A nanobody against a YlmC/YmxH family sporulation protein

The surface covered by this nanobody combines a short helix bearing aromatic and lysine side chains, neighbouring strands, and part of a helix near the C-terminus. It belongs to a YlmC/YmxH family sporulation protein from Clostridia, and the sequence shown may be just one domain. All structures and binding effects here are model predictions, so experiments could show something different.

Target sequence: MEDEVLYSLNAIRNMEVIDISTGSKIGYVKDFKVDINTKKIVSIFLPSPVKSWFNKTDDIELAWDKIVKIGVDVLIVDASSIIEEFKENNV

Starting nanobody: QVQLVESGGGSVQAGGSLRLSCAASGSSSPMDPMGWYRQAPGKQRELVAAIAVIGLSDYADFVKGRFTISRDNAKNTVYLQMNSLKPEDTAVYYCKAAQFISGRPGEEEEYWGQGTQVTVSS

Co-folded model of the target and the binder:
């Protein structure tokens, strides 16, 4: 039987978040979204550097299934399709 | 040494278009974020638009619908397409970019270009 690998949420928050599509550090996990009916984590929140420049507090939300790999010190994500209502002010 | 070089400024009549470019050199990784500020004579420098390495962007209210920011991560370059230009858009436009300091969460260095003049005549 394969052993389950378990991480604390605080361990994940200490990891550097790397986007696989750009190869770039995009921040760190600020918070988690939990579905209280299923008691499962559904997404992570990261600070938005763009919103910070505009003195706004909106976060980047990334669905849990966009996490590609949880390493020792690095959280690898696929941010290439962050479209879940991160608001752009182009309209 | 990271250096930001703007180009694409110039003079245009009202209603016209210009495209600004800003290339970051001296960095092995893409800058996050990159953006544009402007400063008209006698006014404070103000943020116009910014874009993250992952492609998310935001704009100041005074340019929404007229300006579009984009980037090419392979070239570490940000662009500002300016359409429907008005005389009040006349300013020196400055590129700004930031870069996370490796191994130091939440710490970053910021860099500025020297500016490019945009003049919109009536």
């Amino acid at each position: 039987m394969e052993d389950e690998v378990l991480y604390s949420l605080n361990a994940i928050r200490n990891m550097e978040v790397i986007d696989i599509s750009t190869g770039s550090k995009i921040g760190y996990v600020k918070d988690f979204k939990v579905d209280i009916n299923t008691k499962k984590i559904v997404s992570i929140f990261l600070p938005s550097p763009v919103k910070s420049w505009f003195n706004k507090t909106d976060d980047i939300e990334l669905a849990w299934d966009k996490i590609v790999k949880i390493g020792v010190d690095v959280l690898i994500v696929d941010a290439s399709s962050i479209i879940e209502e991160f608001k752009e002010n182009n309209v | 040494q990271v250096q930001l070089v703007e180009s694409g400024g110039g003079s245009v009549q009202a209603g016209g278009s210009l495209r600004l470019s800003c290339a970051a050199s001296g960095s092995s990784s893409p800058m996050d974020p990159m953006g544009w500020y402007r400063q008209a004579p006698g006014k404070q420098r103000e943020l116009v638009a910014a874009i993250a390495v992952i492609g998310l962007s935001d704009y100041a209210d005074f340019v929404k619908g007229r300006f579009t920011i984009s980037r090419d991560n392979a070239k570490n370059t940000v662009y500002l397409q300016m359409n429907s230009l008005k005389p009040e858009d006349t300013a020196v436009y400055y590129c700004k970019a930031a870069q996370f300091i490796s191994g130091r969460p939440g710490e970053e260095e910021e860099y500025w270009g020297q500016g490019t003049q945009v003049t919109v005549s009536s």

Residues are numbered sequentially along each chain, without an antibody numbering scheme. Mutations are always in the binder, and each mutant is compared with the template, the best design so far.

The first mutant is Pro33Leu/Ala52Phe/Leu56Glu/Lys96Arg. Pro33 in CDR1 rests on the target's Pro49 and Trp53, and Lys96 in CDR3 also meets Trp53. In CDR2, Ala52 grazes target Pro49 and Val50, while Leu56 lies against Ile60, Ile82 and Phe86. The combination is predicted to stabilize the complex and becomes the template. The pose shifts: Leu33 adds target Val50, Phe52 reaches Ile26, Pro49 and Ile60, Glu56 hydrogen-bonds to Ser48 while keeping Phe86, and Arg96 stays on Trp53. Fuller hydrophobic packing and the new hydrogen bond may both help, but this mutant cannot separate them.

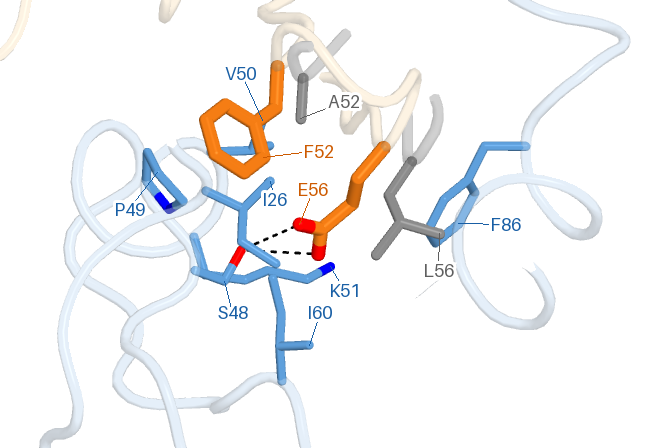
Leu56Glu and Ala52Phe near target Ile26, Ser48, Pro49, Ile60 and Phe86, with old side chains gray, new ones orange and target residues blue. These views use one predicted model apiece and draw its polar contacts as dashes; only those that persist from model to model count as bonds in the text.

Ser102Pro changes a CDR3 residue that only brushes the target's Glu16 and Lys25. The prediction is essentially level, and the template stays. Proline makes the same faint contacts, suggesting that this peripheral position tolerates a stiffer backbone without profiting from it.

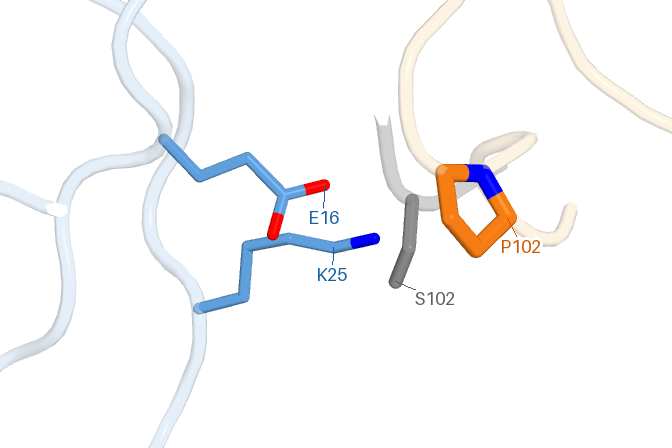
Ser102Pro beside target Glu16 and Lys25.

Next door, Gly103Asn replaces a glycine whose backbone hydrogen-bonds to target Glu16. The mutant scores about even with the template and is set aside. Asn103 has no lasting target contact, while binder Ile54 gains one with target Ile26. The lost bond may be minor, or offset by that gain.

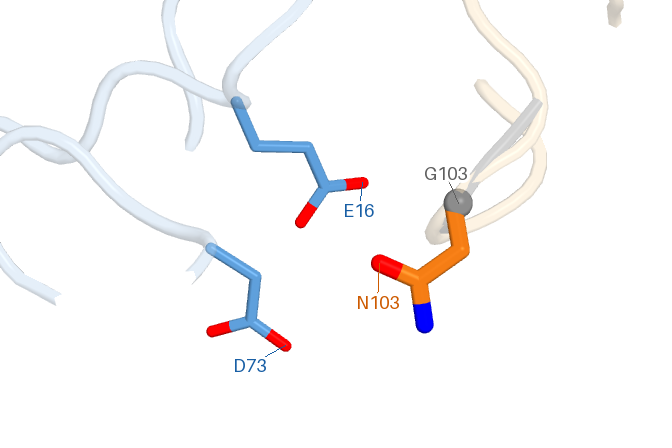
Gly103Asn with target Glu16 and Asp73.

Leu33Val/Asp58Trp/Arg96Phe/Phe100Gly alters all three CDRs. Leu33 and Arg96 flank target Trp53, Asp58 in CDR2 forms salt bridges with Lys51 and Lys56, and Phe100 in CDR3 touches Lys25 and Pro49. This mutant underperforms badly in silico and is dropped. No reliable binding arrangement emerges, so its contacts cannot be read. Losing the salt bridges is a plausible cause, though any of the mutations could contribute.

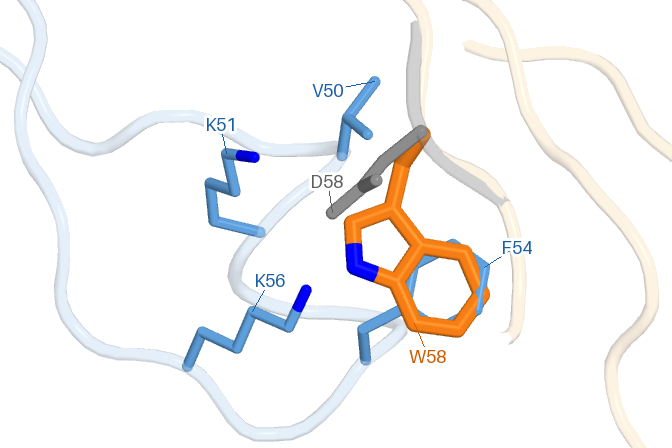
Asp58Trp laid onto the template's pose, among target Val50, Lys51, Phe54 and Lys56.

Ser57Thr adds a methyl group to a CDR2 residue that hydrogen-bonds to Asn89 in the target's tail. The modelled interaction gets stronger, making this the new template. Thr57 both bonds to and leans against target Asn90, and the backbone bond from binder Gly55 also moves from Asn89 to Asn90. Threonine probably suits this spot because it keeps the hydroxyl while offering more surface for packing.

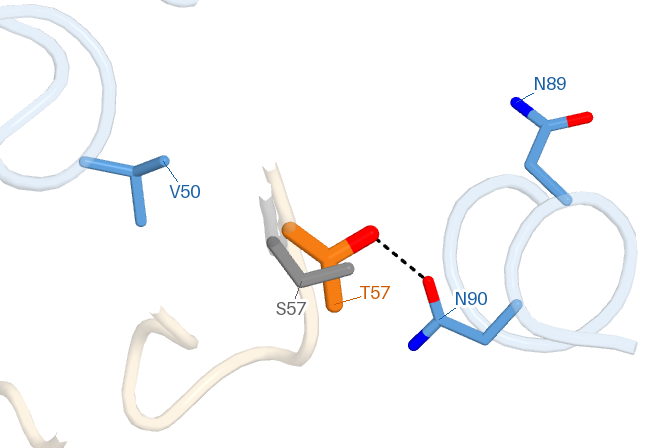
Ser57Thr with target Val50, Asn89 and Asn90.

Tyr59Leu removes a CDR2 ring that scarcely reaches target Phe54. The computed binding hardly moves, and tyrosine is retained. Leucine is just as distant from Phe54. Elsewhere, binder Pro105 meets target Asn14 and binder Lys64 approaches the like-charged target Lys56, small changes that may cancel.

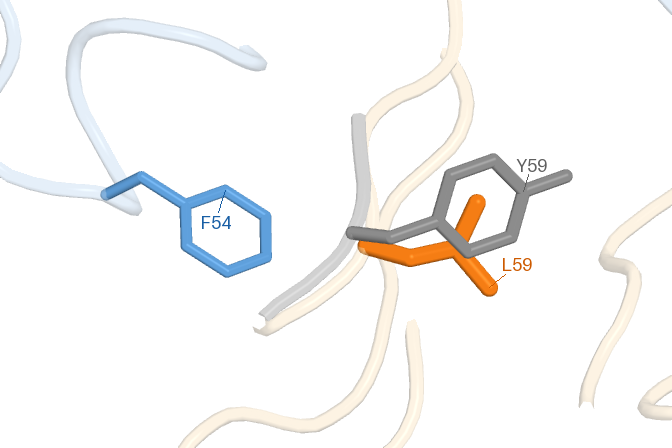
Tyr59Leu near target Phe54.

Ala50Ile enlarges a CDR2 side chain seated against the target's Val50 and Trp53. It is predicted to destabilize the complex severely and is discarded. Ile50 adds target Phe54, but binder Leu33 loses Val50, Phe52 loses Ile60, and Thr57 loses its bond to Asn90. The branched side chain seems to act as a wedge, gaining contact locally while displacing its neighbours.

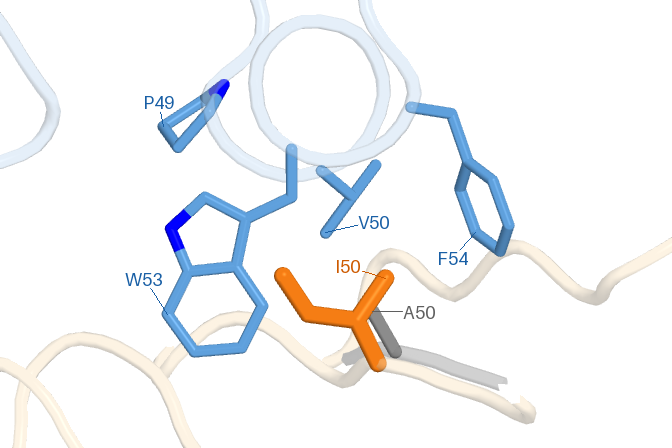
Ala50Ile against target Pro49, Val50, Trp53 and Phe54.

Arg96Ile swaps the long, charged CDR3 residue on target Trp53 for a shorter hydrophobic one. The mutant scores below the template, so arginine stays. Ile96 still touches Trp53, but the binder's framework Tyr37 no longer does, and the Gly55 bond to target Asn90 disappears. Arginine may fit better because its flexible chain and flat, cationic end complement an indole ring.

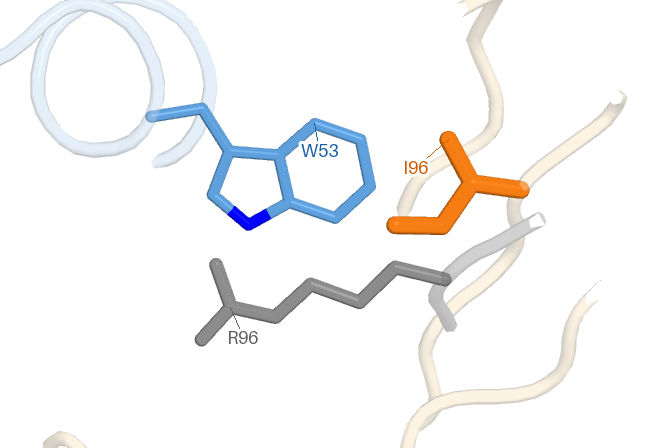
Arg96Ile beside target Trp53.

Phe100Tyr adds a hydroxyl to the CDR3 ring lying across target Lys25, Ile26, Gly27 and Pro49. The modelled interaction gets weaker, and the mutation is not kept. Tyr100 holds only Lys25 and Gly27, and binder Ser102 loses a hydrogen bond to Lys25. Perhaps the hydroxyl fits poorly and pushes the ring off the nonpolar Ile26 and Pro49.

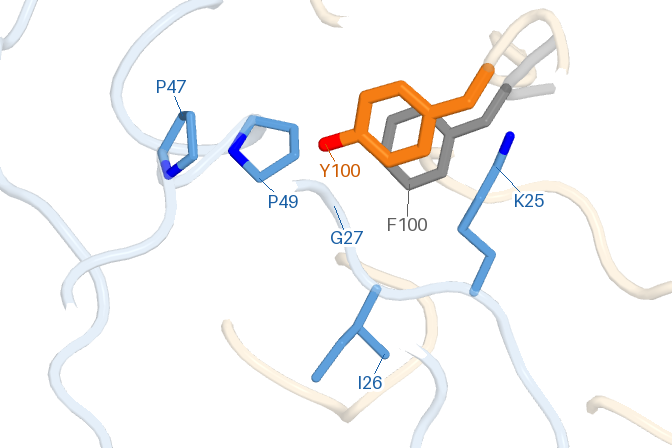
Phe100Tyr with target Lys25, Ile26, Gly27, Pro47 and Pro49.

Phe100Ser removes that same ring from the same patch. The mutant roughly ties in the prediction, leaving the template unchanged. Ser100 makes no persistent contact and several hydrogen bonds vanish, although binder Tyr59 and Ile69 gain bonds to target Asn90. The contacts do not fully explain the tie, but an ill-fitting ring here apparently costs more than no ring.

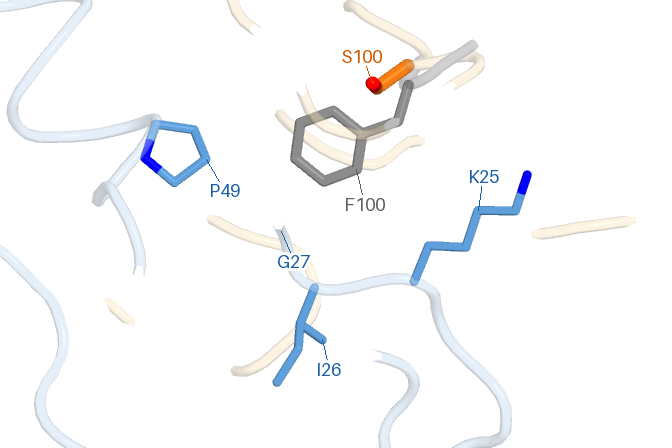
Phe100Ser with target Lys25, Ile26, Gly27 and Pro49.

Gly55Gln gives a side chain to the CDR2 residue whose backbone bonds to target Asn90. It comes out ahead in the prediction and is carried forward. Gln55 lies along Ile83 and Lys87 of the target's C-terminal helix, binder Glu56 gains target Ile60, and binder Tyr59 and Ile69 bond to Asn90. Glutamine likely covers helix surface that glycine cannot reach, with a polar tip suited to an exposed edge.

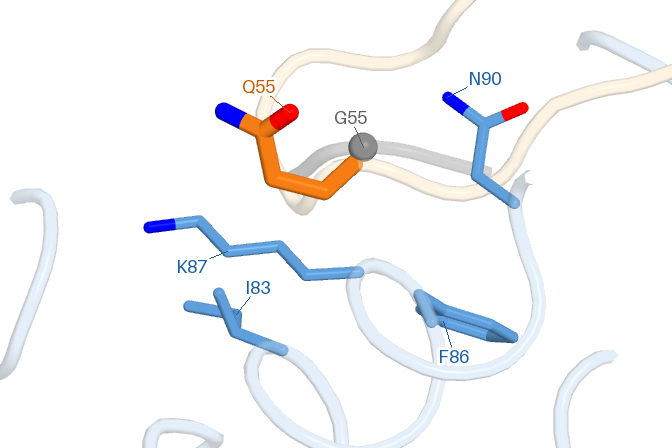
Gly55Gln with target Ile83, Phe86, Lys87 and Asn90.

Phe52Met/Glu56Val/Arg96Tyr/Gly103Asn revisits positions in CDR2 and CDR3. Phe52 covers target Ile26, Pro49 and Ile60, Glu56 bonds to Ser48, Arg96 meets Trp53, and Gly103 bonds to Glu16. The mutant scores far below the template and is abandoned, with no trustworthy placement on the target. Gly103Asn alone made little difference earlier, so suspicion falls on the other three without singling one out.

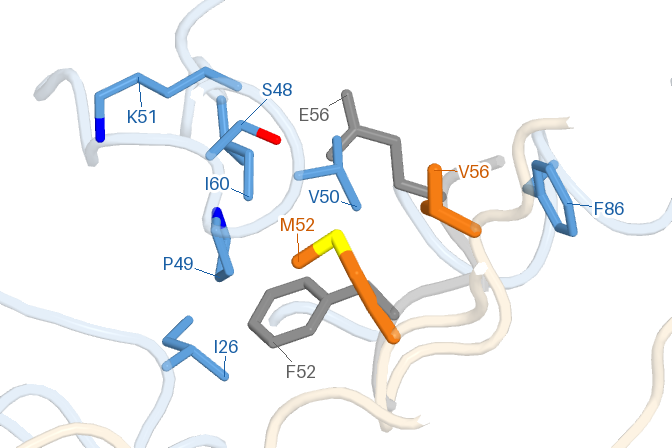
Phe52Met and Glu56Val near target Ile26, Ser48, Pro49, Ile60 and Phe86.

Leu33Ile moves the branch point of the CDR1 side chain touching target Pro49, Val50 and Trp53. Predicted binding is much the same, and leucine remains. Isoleucine reaches the same residues, so hydrophobic bulk appears to matter more here than exact shape.

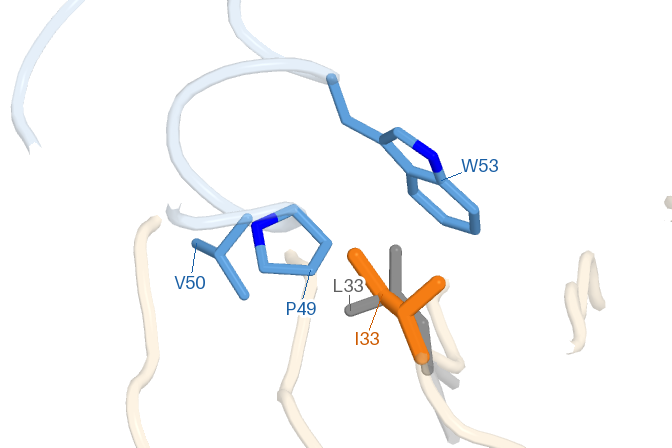
Leu33Ile against target Pro49, Val50 and Trp53.

Glu56Leu restores the starting residue in CDR2, where glutamate bonds to target Ser48 and touches Ile60 and Phe86. It falls far behind in the prediction, so glutamate stays. Leu56 contacts Ile60, Ile82 and Phe86 but cannot bond to Ser48, while binder Gln55 loses Lys87 and Thr57 loses its Asn90 bond. This single reversal supports a role for Glu56 itself, probably as a polar anchor that positions CDR2 amid hydrophobic surroundings.

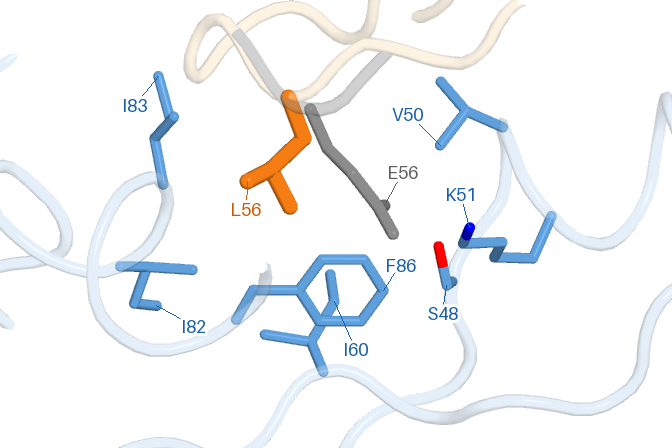
Glu56Leu with target Ser48, Ile60, Ile82 and Phe86.

Asp58Glu lengthens the CDR2 acid that pairs with target Lys51 and Lys56 and touches Phe54. The mutant performs on a par in silico and is not adopted. Glu58 preserves these contacts and adds target Val50. The flexible lysines can presumably accommodate either length of acid.

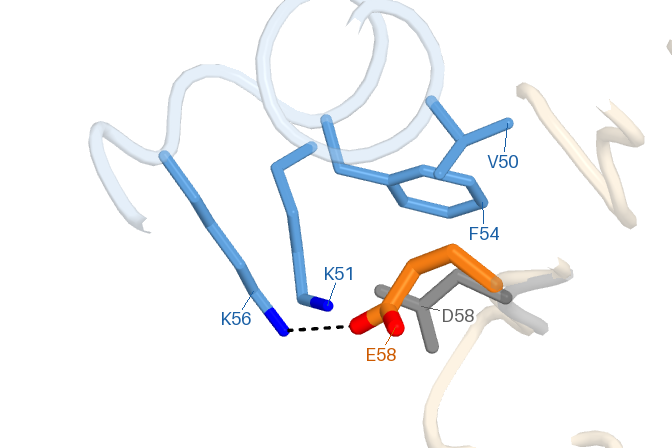
Asp58Glu among target Val50, Lys51, Phe54 and Lys56.

Leu33Pro/Asp58Thr/Ile101Asn/Arg104Gln changes the leucine on target Pro49, Val50 and Trp53, the acid paired with the target's lysines, and two CDR3 residues that skim Lys25 and Glu16, respectively. The modelled interaction gets much weaker, and the template stands. The prediction cannot settle on a bound position. Like the Asp58Trp combination, this one removes the acid and shrinks residue 33, so either change is suspect but neither is isolated.

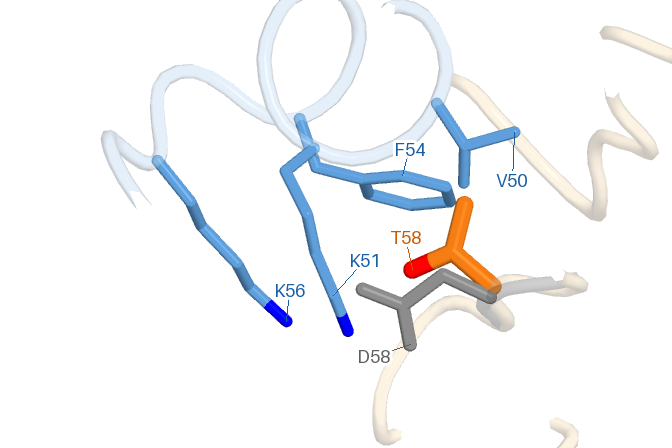
Asp58Thr laid onto the template's pose, among target Val50, Lys51, Phe54 and Lys56.

The best design overall is therefore Pro33Leu/Ala52Phe/Gly55Gln/Leu56Glu/Ser57Thr/Lys96Arg. It scores far above the starting nanobody, and its interface is predicted with confidence.

Final nanobody: QVQLVESGGGSVQAGGSLRLSCAASGSSSPMDLMGWYRQAPGKQRELVAAIFVIQETDYADFVKGRFTISRDNAKNTVYLQMNSLKPEDTAVYYCRAAQFISGRPGEEEEYWGQGTQVTVSS

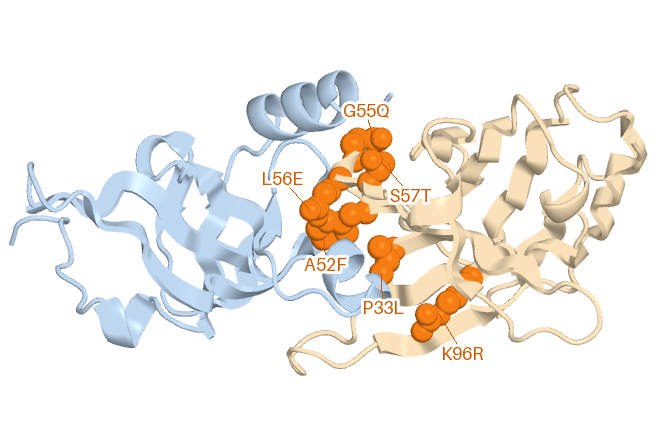
The final complex, with the target pale blue, the binder pale orange and side chains that differ from the start as orange spheres.

The predictions favor a binder that surrounds the target's Pro49, Val50, Trp53 and Phe54 with closely fitted side chains: leucine or isoleucine at binder position 33, a small alanine at 50, and arginine at 96, alongside framework Tyr37 and Leu47. Phe52 extends this packing to target Ile26 and Ile60, although its benefit is never isolated.

Around that core, they favor polar residues in CDR2: glutamine at 55 along the target's C-terminal helix, glutamate at 56 for Ser48, threonine at 57 for Asn90, and either acid at 58 for Lys51 and Lys56. Binder positions 59, 102 and 103 tolerate the substitutions tried. The changes to avoid are added bulk at 50, leucine at 56, isoleucine at 96 and tyrosine at 100, and, less certainly, removing the charge at 58.